The starting design is an 83-residue helical minibinder, and its target is a DUF2255 family protein from Microbacteriaceae.

Target sequence: MASTFSDDELRTIGDEDEVVLTARRADGSLGPSATIWIVRVGDEVFVRSAYGSGNRWFARALRAGAGHVTIGAVSRDTVFEDASAGTAHPADAAAVDAAYHAKYDGHYPKQYVDPVVDAASHSATLRVLPA

Starting design: MSKELEKEIKEFVKKTLKNEEFREVLKKNPPKTAFELLYLMKKYFFENGQEALMAKMDKLSKHREEFFKVLAKELKKVKKELQ

A model of the two together, with the target as the first chain:
């Protein structure tokens, strides 16, 4: 990995519930934001598209490969890599599931967690790296 | 109910109303009431995979009186901006 988040940034990513994620448009400007959940697995950082890959924010981020994230005090330009099951560099789906459960179970109803720890979400996963 | 709760609700609503894509929804379907605004927010969040916002809205809207007070106030501001 050429770029990694600092230990302080990883702590914030682990502690804060929400990321504001924006894909970069073809002209270099930032497009519409999405506010979603975010998890860490060690030094790696992941987001998932609930209910599969059909969400426009996911398609934009995957196509652009670049964007921006805000997580609490952390504000960084980012690279997005496809980490979906069946791709070249898939996430450890079970480890990412466990991270979502550890972070969000007990704080949010099961109906909001289930769509980010299922087969459809495994096929719609992004690895987030600092630019 | 605390000032911290009201501030959290206000920040949530303001952030949503600043989203460029959602603002286009509002232009096409100008809400007249806070209830109509809430409906459009829920629809937008669900249709666009904004699970964190759906979950947060579910928690915050349990404080109905304060939540709708903020929605109504912010709706007035947005109507002026969209005219």
């Amino acid at each position: 990995m050429a770029s990694t988040f600092s230990d302080d940034e990883l702590r914030t990513i682990g502690d804060e519930d929400e990321v504001v994620l924006t894909a970069r448009r073809a002209d270099g400007s930032l497009g519409p934001s999405a506010t979603i959940w975010i998890v860490r697995v060690g030094d790696e950082v992941f987001v998932r598209s609930a209910y599969g890959s059909g969400n426009r924010w996911f398609a934009r981020a995957l196509r652009a490969g670049a964007g921006h994230v805000t997580i609490g005090a952390v504000s960084r330009d980012t690279v997005f890599e496809d980490a979906s099951a069946g791709t070249a560099h898939p996430a450890d789906a079970a480890a990412v599931d466990a991270a979502y459960h550890a972070k969000y179970d007990g704080h949010y109803p099961k109906q909001y967690v289930d769509p980010v720890v299922d087969a459809a979400s495994h096929s719609a996963t992004l690895r987030v790296l600092p630019a | 109910m605390s000032k911290e709760l009201e501030k959290e609700i206000k920040e949530f609503v303001k952030k949503t109303l600043k989203n460029e894509e959602f603002r286009e929804v509002l232009k096409k379907n100008p809400p007249k009431t806070a209830f109509e605004l809430l409906y459009l927010m829920k629809k937008y969040f669900f249709e666009n995979g904004q699970e964190a916002l759906m979950a947060k809205m579910d928690k915050l809207s349990k404080h109905r009186e304060e939540f709708f007070k903020v929605l109504a106030k912010e709706l007035k501001k947005v109507k002026k901006e969209l005219q």

The binder sits on the target in two patches. In one, its Asn19 hydrogen-bonds to the backbone of target Ser33, while Glu20 and Glu21 in helix 2 form salt bridges with target Arg25 and Arg60. In the other, the end of helix 3, a loop and helix 4 lie across target Ala34 to Trp37 and reach Tyr108 and Tyr112.

All structures and binding effects here are computed, not measured. Each step makes replacements in the parent, the best binder design so far.

## Step 1

Q: What follows from Asn48→Gln + Ala52→Ser + Asp58→Tyr, in helices 3 and 4?

A: Predicted binding is greatly reduced. In the parent, Asn48 hydrogen-bonds to target Arg56, Ala52 rests against target Ile36 and Trp37, and Asp58 grazes target Tyr112. A polar serine may suit that greasy patch poorly, but the variant has no reliable pose to show it.

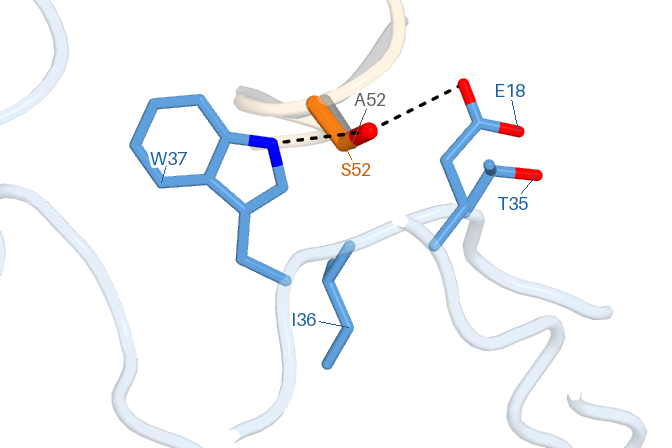
Ala52→Ser near target Glu18, Thr35, Ile36 and Trp37, with the old side chain gray, the new one orange and target residues blue. Dashes in these pictures mark polar contacts in a single prediction; the description keeps to bonds found in a majority of the models.

## Step 2

Q: How does Lys15→Trp + Gly49→Asn, in helix 1 and the loop, fare?

A: It is less likely to bind, by the model, and its placement is uncertain. Lys15 only brushed the target, whereas Gly49 made a backbone hydrogen bond to target Trp57. The loop may need glycine's flexibility, though the bulky tryptophan could also be responsible.

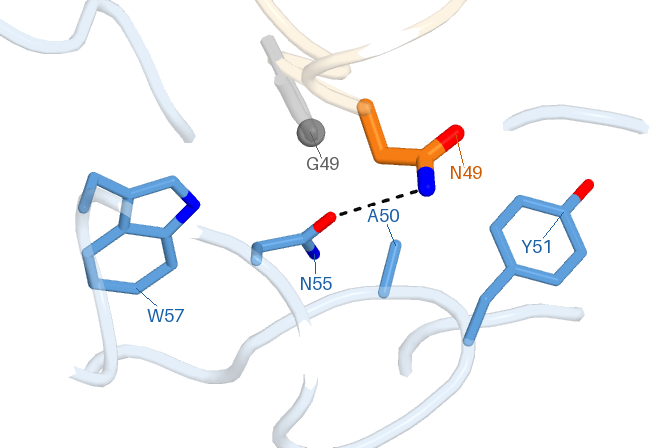
Gly49→Asn near target Ala50, Tyr51, Asn55 and Trp57.

## Step 3

Q: What does Ala55→Lys do in helix 4?

A: It is predicted to destabilize the complex. Lysine keeps alanine's contacts with target Tyr108 and Tyr112 and adds Trp37, but binder Ala52 loses Trp37 and Gly49 loses its hydrogen bond. The long, charged side chain probably crowds this aromatic site.

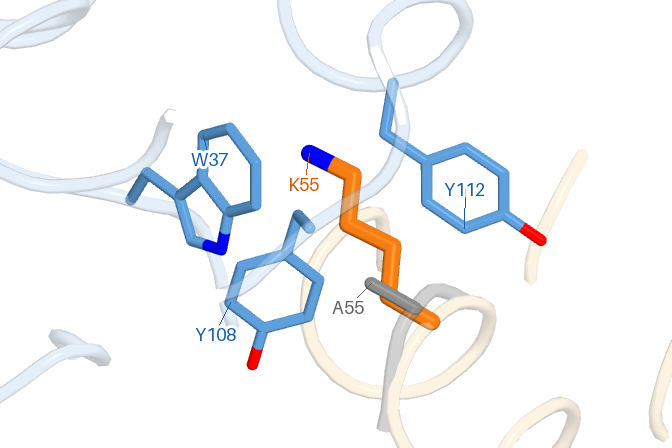
Ala55→Lys near target Trp37, Tyr108 and Tyr112.

## Step 4

Q: What is the effect of Glu21→Tyr in helix 2?

A: Predicted binding is essentially unchanged. Tyrosine still lies against target Pro32, but the salt bridge to target Arg60 goes, as does binder Gly49's hydrogen bond. Packing by the ring may offset these losses.

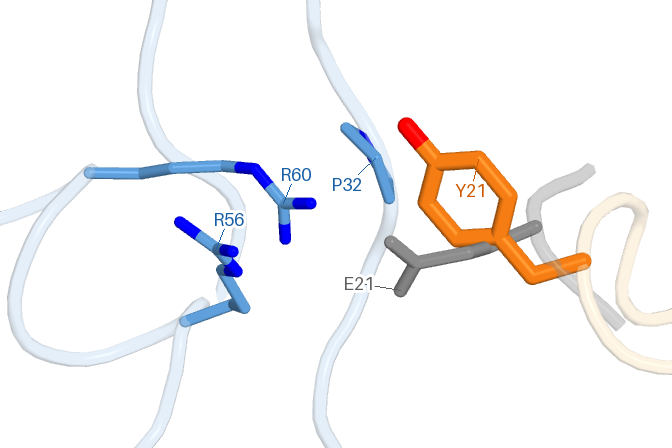
Glu21→Tyr near target Pro32, Arg56 and Arg60.

## Step 5

Q: What about Glu21→Phe?

A: This is predicted to stabilize the complex, and it becomes the parent. Phenylalanine also keeps target Pro32 and gives up Arg60, but Gly49's hydrogen bond survives and binder Ala55 gains contact with target Trp37. The contacts do not reveal why one hydroxyl makes this difference.

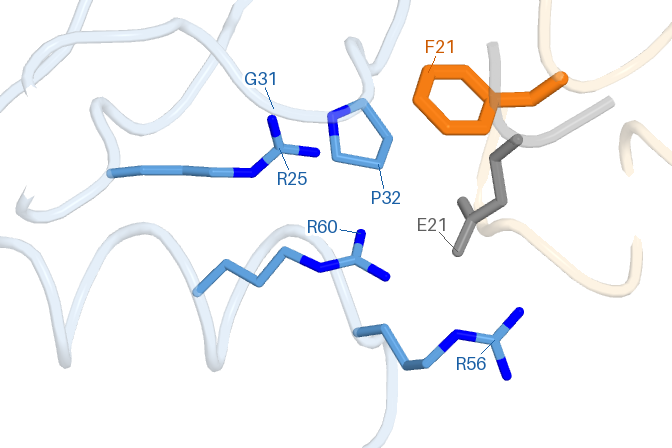
Glu21→Phe near target Arg25, Gly31, Pro32, Arg56 and Arg60.

## Step 6

Q: What happens with Phe21→Glu + Gln50→Leu + Glu51→Ile, spanning helix 2, the loop and helix 4?

A: Predicted binding is greatly improved, and all three replacements are carried forward. Glu21 regains its salt bridge to target Arg60. Leu50 stays against target Ala34 without glutamine's hydrogen bonds to the target backbone, and Gly49's bond shifts from target Trp57 to Asn55.

Where Glu51 touched only target Ala50, Ile51 also packs against target Trp37, Tyr51 and Tyr112. Filling this aromatic pocket with a hydrophobic side chain is a plausible source of the gain, though it is not tested alone.

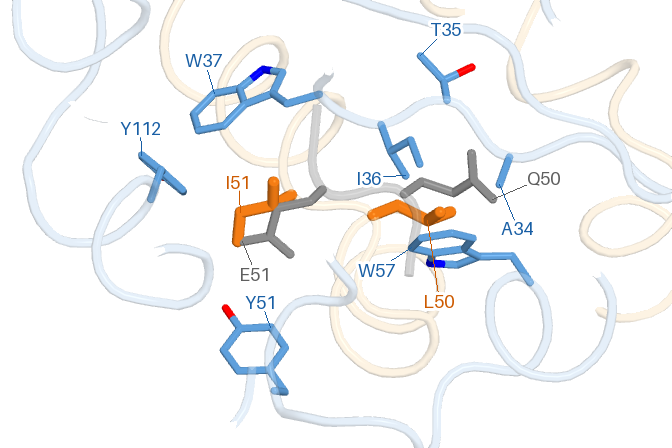
Glu51→Ile and Gln50→Leu near target Ala34 to Trp37, Tyr51, Trp57 and Tyr112.

## Step 7

Q: How does the binder respond to Glu20→Val + Glu47→Trp, in helices 2 and 3?

A: It is much less likely to bind, by the model, and no dependable pose emerges. Valine cannot make Glu20's salt bridge with target Arg25, and tryptophan adds bulk where Glu47 just skimmed target Asn55. Their effects cannot be separated.

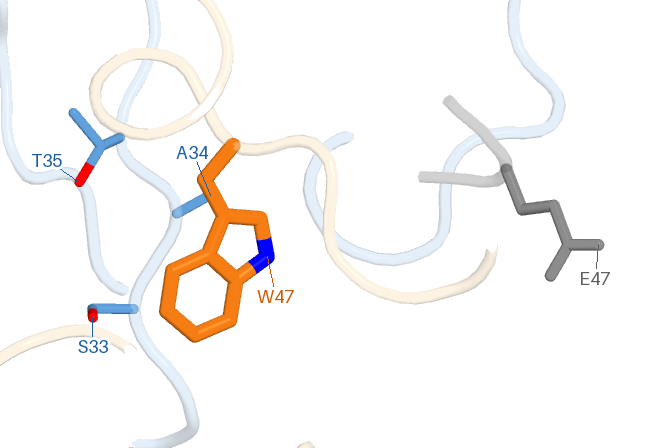
Glu47→Trp, laid onto the parent's pose, near target Ser33, Ala34 and Thr35.

## Step 8

Q: What comes of Phe46→Gln + Leu50→Val, in helix 3 and the loop?

A: Predicted binding is reduced. Gln46 loses phenylalanine's packing against target Tyr51, while Val50 still touches target Ala34. Less hydrophobic surface on both sides of the turn may be the cost.

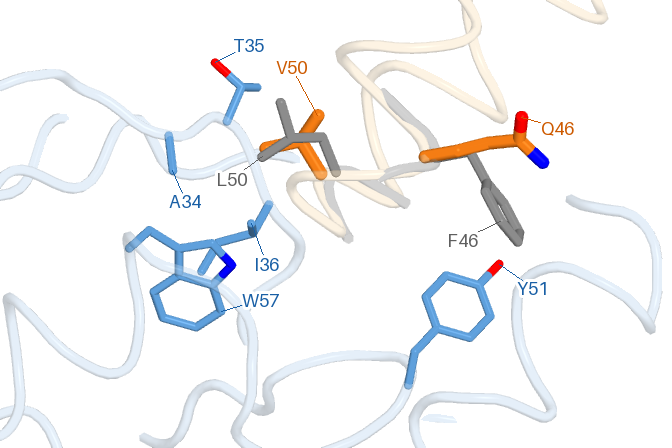
Leu50→Val and Phe46→Gln near target Ala34, Thr35, Ile36, Tyr51 and Trp57.

## Step 9

Q: What does Ile51→Glu + Lys56→Trp do in helix 4?

A: The pair is predicted to destabilize the complex severely. Of isoleucine's partners in the target pocket, glutamate keeps only Trp37. Trp56 trades lysine's salt bridge with target Glu18 for a hydrogen bond, and binder Asp58 loses its bond to target Tyr112. This fits the pocket preferring a hydrophobic residue, although the tryptophan may contribute.

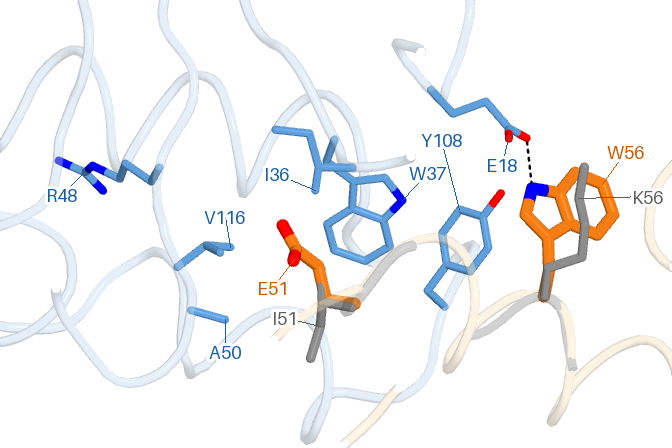
Ile51→Glu and Lys56→Trp near target Glu18, Ile36, Trp37, Ala50, Tyr108 and Val116.

## Step 10

Q: How does Glu20→Leu + Leu53→Tyr, in helices 2 and 4, compare?

A: The variant is less likely to bind, by the model. Leu20 gives up the salt bridge to target Arg25 and finds no lasting partner. Tyr53 keeps leucine's contact with target Thr35 and adds a hydrogen bond to it, which apparently does not make up the cost.

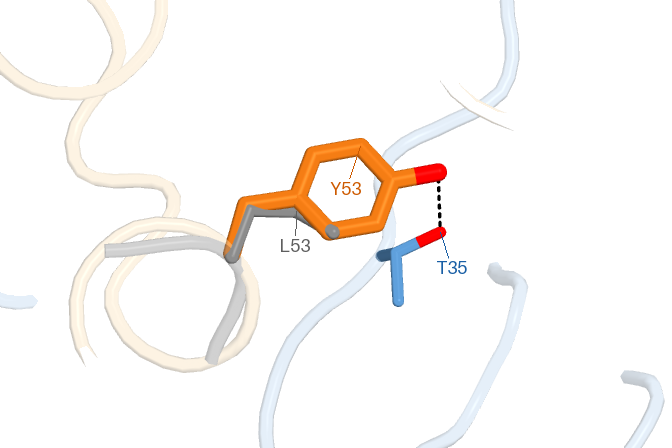
Leu53→Tyr near target Thr35.

## Step 11

Q: What is the result of Glu21→Leu + Phe46→Tyr?

A: Predicted binding stays about level, so the parent remains. Leu21 keeps target Pro32 without the Arg60 salt bridge, and Tyr46 meets target Tyr51 as phenylalanine did. Preserved packing seems to be enough here.

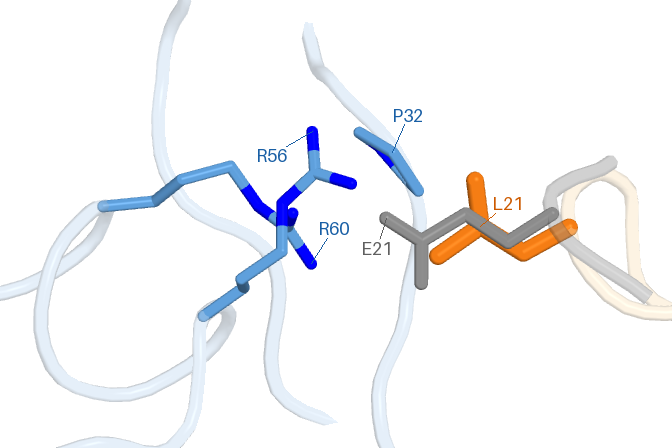
Glu21→Leu near target Pro32, Arg56 and Arg60.

## Step 12

Q: What about Glu8→Lys + Phe46→Arg + Lys56→Leu, in helices 1, 3 and 4?

A: The complex is predicted to be about as stable as before, and the parent stays. Neither residue at position 8 holds a target contact. Arg46 loses target Tyr51, and Leu56 merely brushes target Glu18 and Tyr108 in place of the Glu18 salt bridge. Neither lost interaction appears essential.

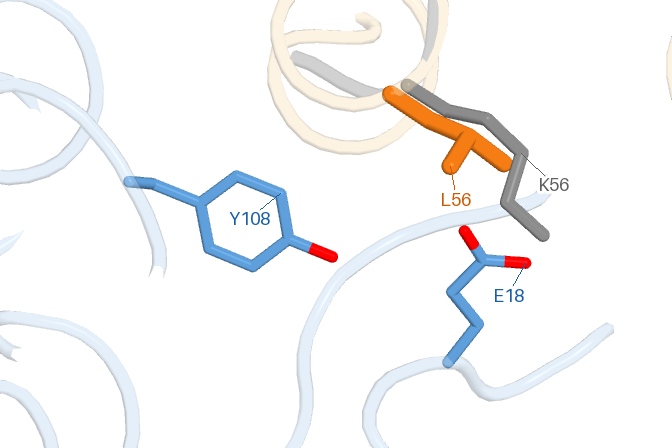
Lys56→Leu near target Glu18 and Tyr108.

## Step 13

Q: What follows from Phe46→Leu + Leu50→Ile + Met54→Ile, around the loop?

A: Predicted binding is reduced. Leu46 loses target Tyr51, but Ile54 picks it up while keeping Tyr112, and Ile50 adds target Thr35 to Ala34. These contacts do not explain the drop. The stiffer, β-branched isoleucines may fit the local backbone less well.

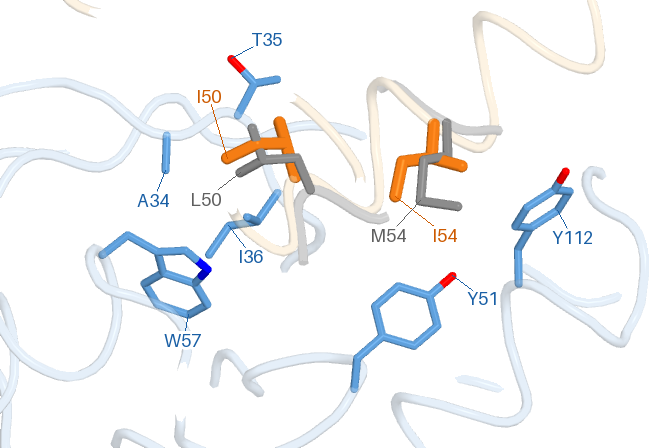
Leu50→Ile and Met54→Ile near target Ala34, Thr35, Ile36, Tyr51, Trp57 and Tyr112.

## Step 14

Q: How does Glu20→Asp + Leu50→His fare?

A: It is about as likely to bind as the parent, by the model, and is not kept. The shorter Asp20 loses target Arg25, while His50 keeps target Ala34 and hydrogen-bonds to the Thr35 backbone. Binder Ala52 also gains a bond to Thr35, but binder Asn19, Glu21 and Gly49 each lose a polar contact. Gains and losses seem to cancel.

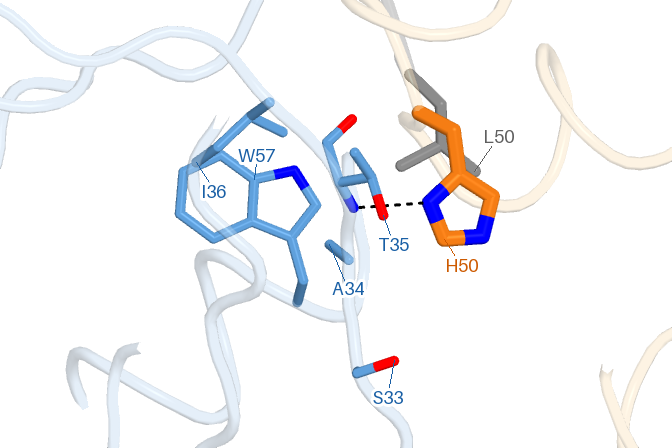
Leu50→His near target Ser33 to Ile36 and Trp57.

## Step 15

Q: What does Glu8→Lys + Glu21→Asp do?

A: Predicted binding is improved, and this is the new parent. Asp21 keeps target Pro32 and Arg60 and adds a salt bridge to target Arg56, while binder Glu20 gains contact with Pro32. The shorter acid seems well placed between the arginines. Lys8 has no steady target contact, though an indirect contribution remains possible.

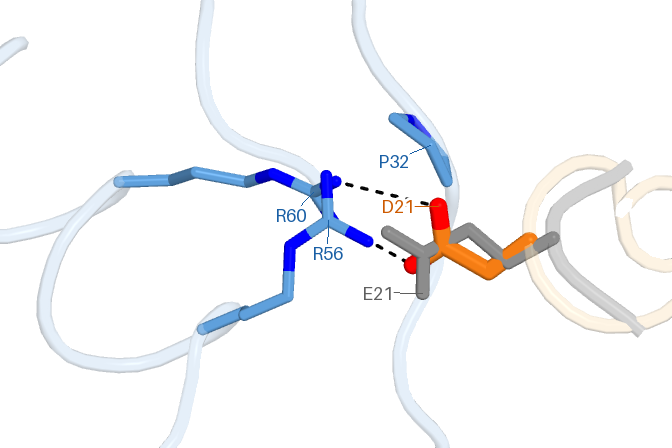
Glu21→Asp near target Pro32, Arg56 and Arg60.

## Step 16

Q: What is the effect of Glu20→Met alone?

A: Predicted binding is about unchanged, and the parent keeps glutamate. Methionine loses the salt bridge to target Arg25 but lies along target Gly31 and Pro32. Its flexible chain may recover through packing what it loses in charge pairing.

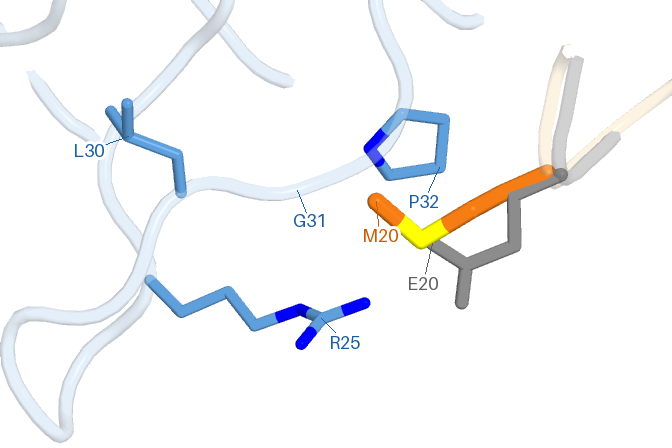
Glu20→Met near target Arg25, Leu30, Gly31 and Pro32.

## Step 17

Q: What happens with Asp21→Met + Phe46→Ile + Lys56→Ser?

A: Together they are predicted to destabilize the complex. Met21 keeps target Pro32 but loses both arginine salt bridges. Ile46 loses a marginal contact with target Tyr51, and Ser56 holds target Glu18 by a hydrogen bond instead of a salt bridge. Since positions 46 and 56 tolerated replacements in step 12, losing the aspartate is the likeliest cause.

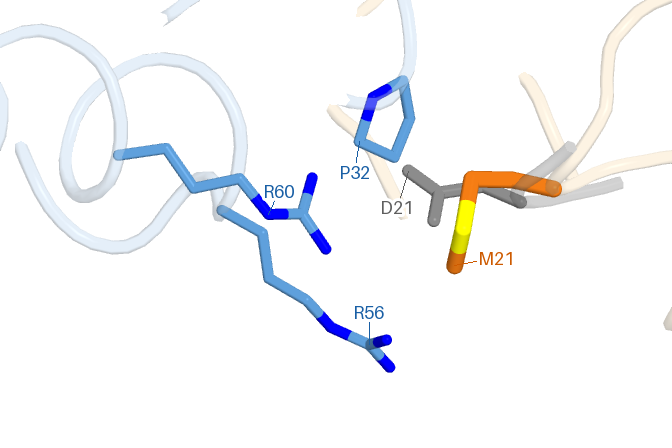
Asp21→Met near target Pro32, Arg56 and Arg60.

## Step 18

Q: What comes of Leu50→Ala + Ala52→Leu?

A: Predicted binding is sharply reduced. Ala50 loses leucine's light contacts with the target. Leu52 keeps target Trp37 but leaves Ile36 for Glu18 and Tyr108, while binder Asp58 and Lys59 lose contacts with target Tyr112, His107 and Tyr108. The larger residue at 52 may push helix 4 out of position.

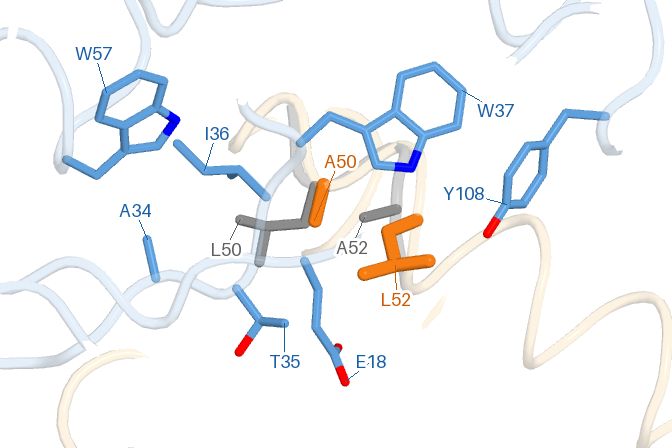
Ala52→Leu and Leu50→Ala near target Glu18, Ala34 to Trp37, Trp57 and Tyr108.

## The resulting design

The best design comes from step 15 and differs from the start by Glu8→Lys + Glu21→Asp + Gln50→Leu + Glu51→Ile. It is much more likely to bind, by the model, and its interface is predicted with confidence.

Final sequence: MSKELEKKIKEFVKKTLKNEDFREVLKKNPPKTAFELLYLMKKYFFENGLIALMAKMDKLSKHREEFFKVLAKELKKVKKELQ

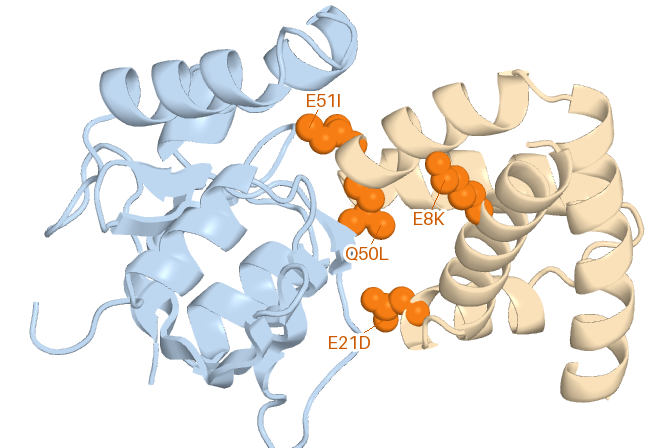
The whole final complex, with the target pale blue, the binder pale orange and side chains that differ from the start as orange spheres.

## What this target wants

The predictions favor a binder anchored by helix 4, with hydrophobic Ile51 in the pocket formed by target Trp37, Ala50, Tyr51, Tyr112 and Val116. Small alanines at binder positions 52 and 55 appear to let the helix sit close. Binder Leu53, Met54, Asp58 and Lys59 extend the contact over target Thr35, Tyr112 and Tyr108. In the loop, the favored designs keep Gly49 and carry leucine at 50, where histidine also seems tolerated.

At helix 2, the predictions favor packing against target Pro32, with Asp21 pairing with target Arg56 and Arg60, although phenylalanine also serves there in an earlier parent. Position 20 accepts glutamate or methionine, and positions 46 and 56 allow some variation.

The clearest thing to avoid is lysine at 55. Variants with several replacements also argue against an acid at 51, serine or leucine at 52, β-branched residues at 50 and tryptophan at 47.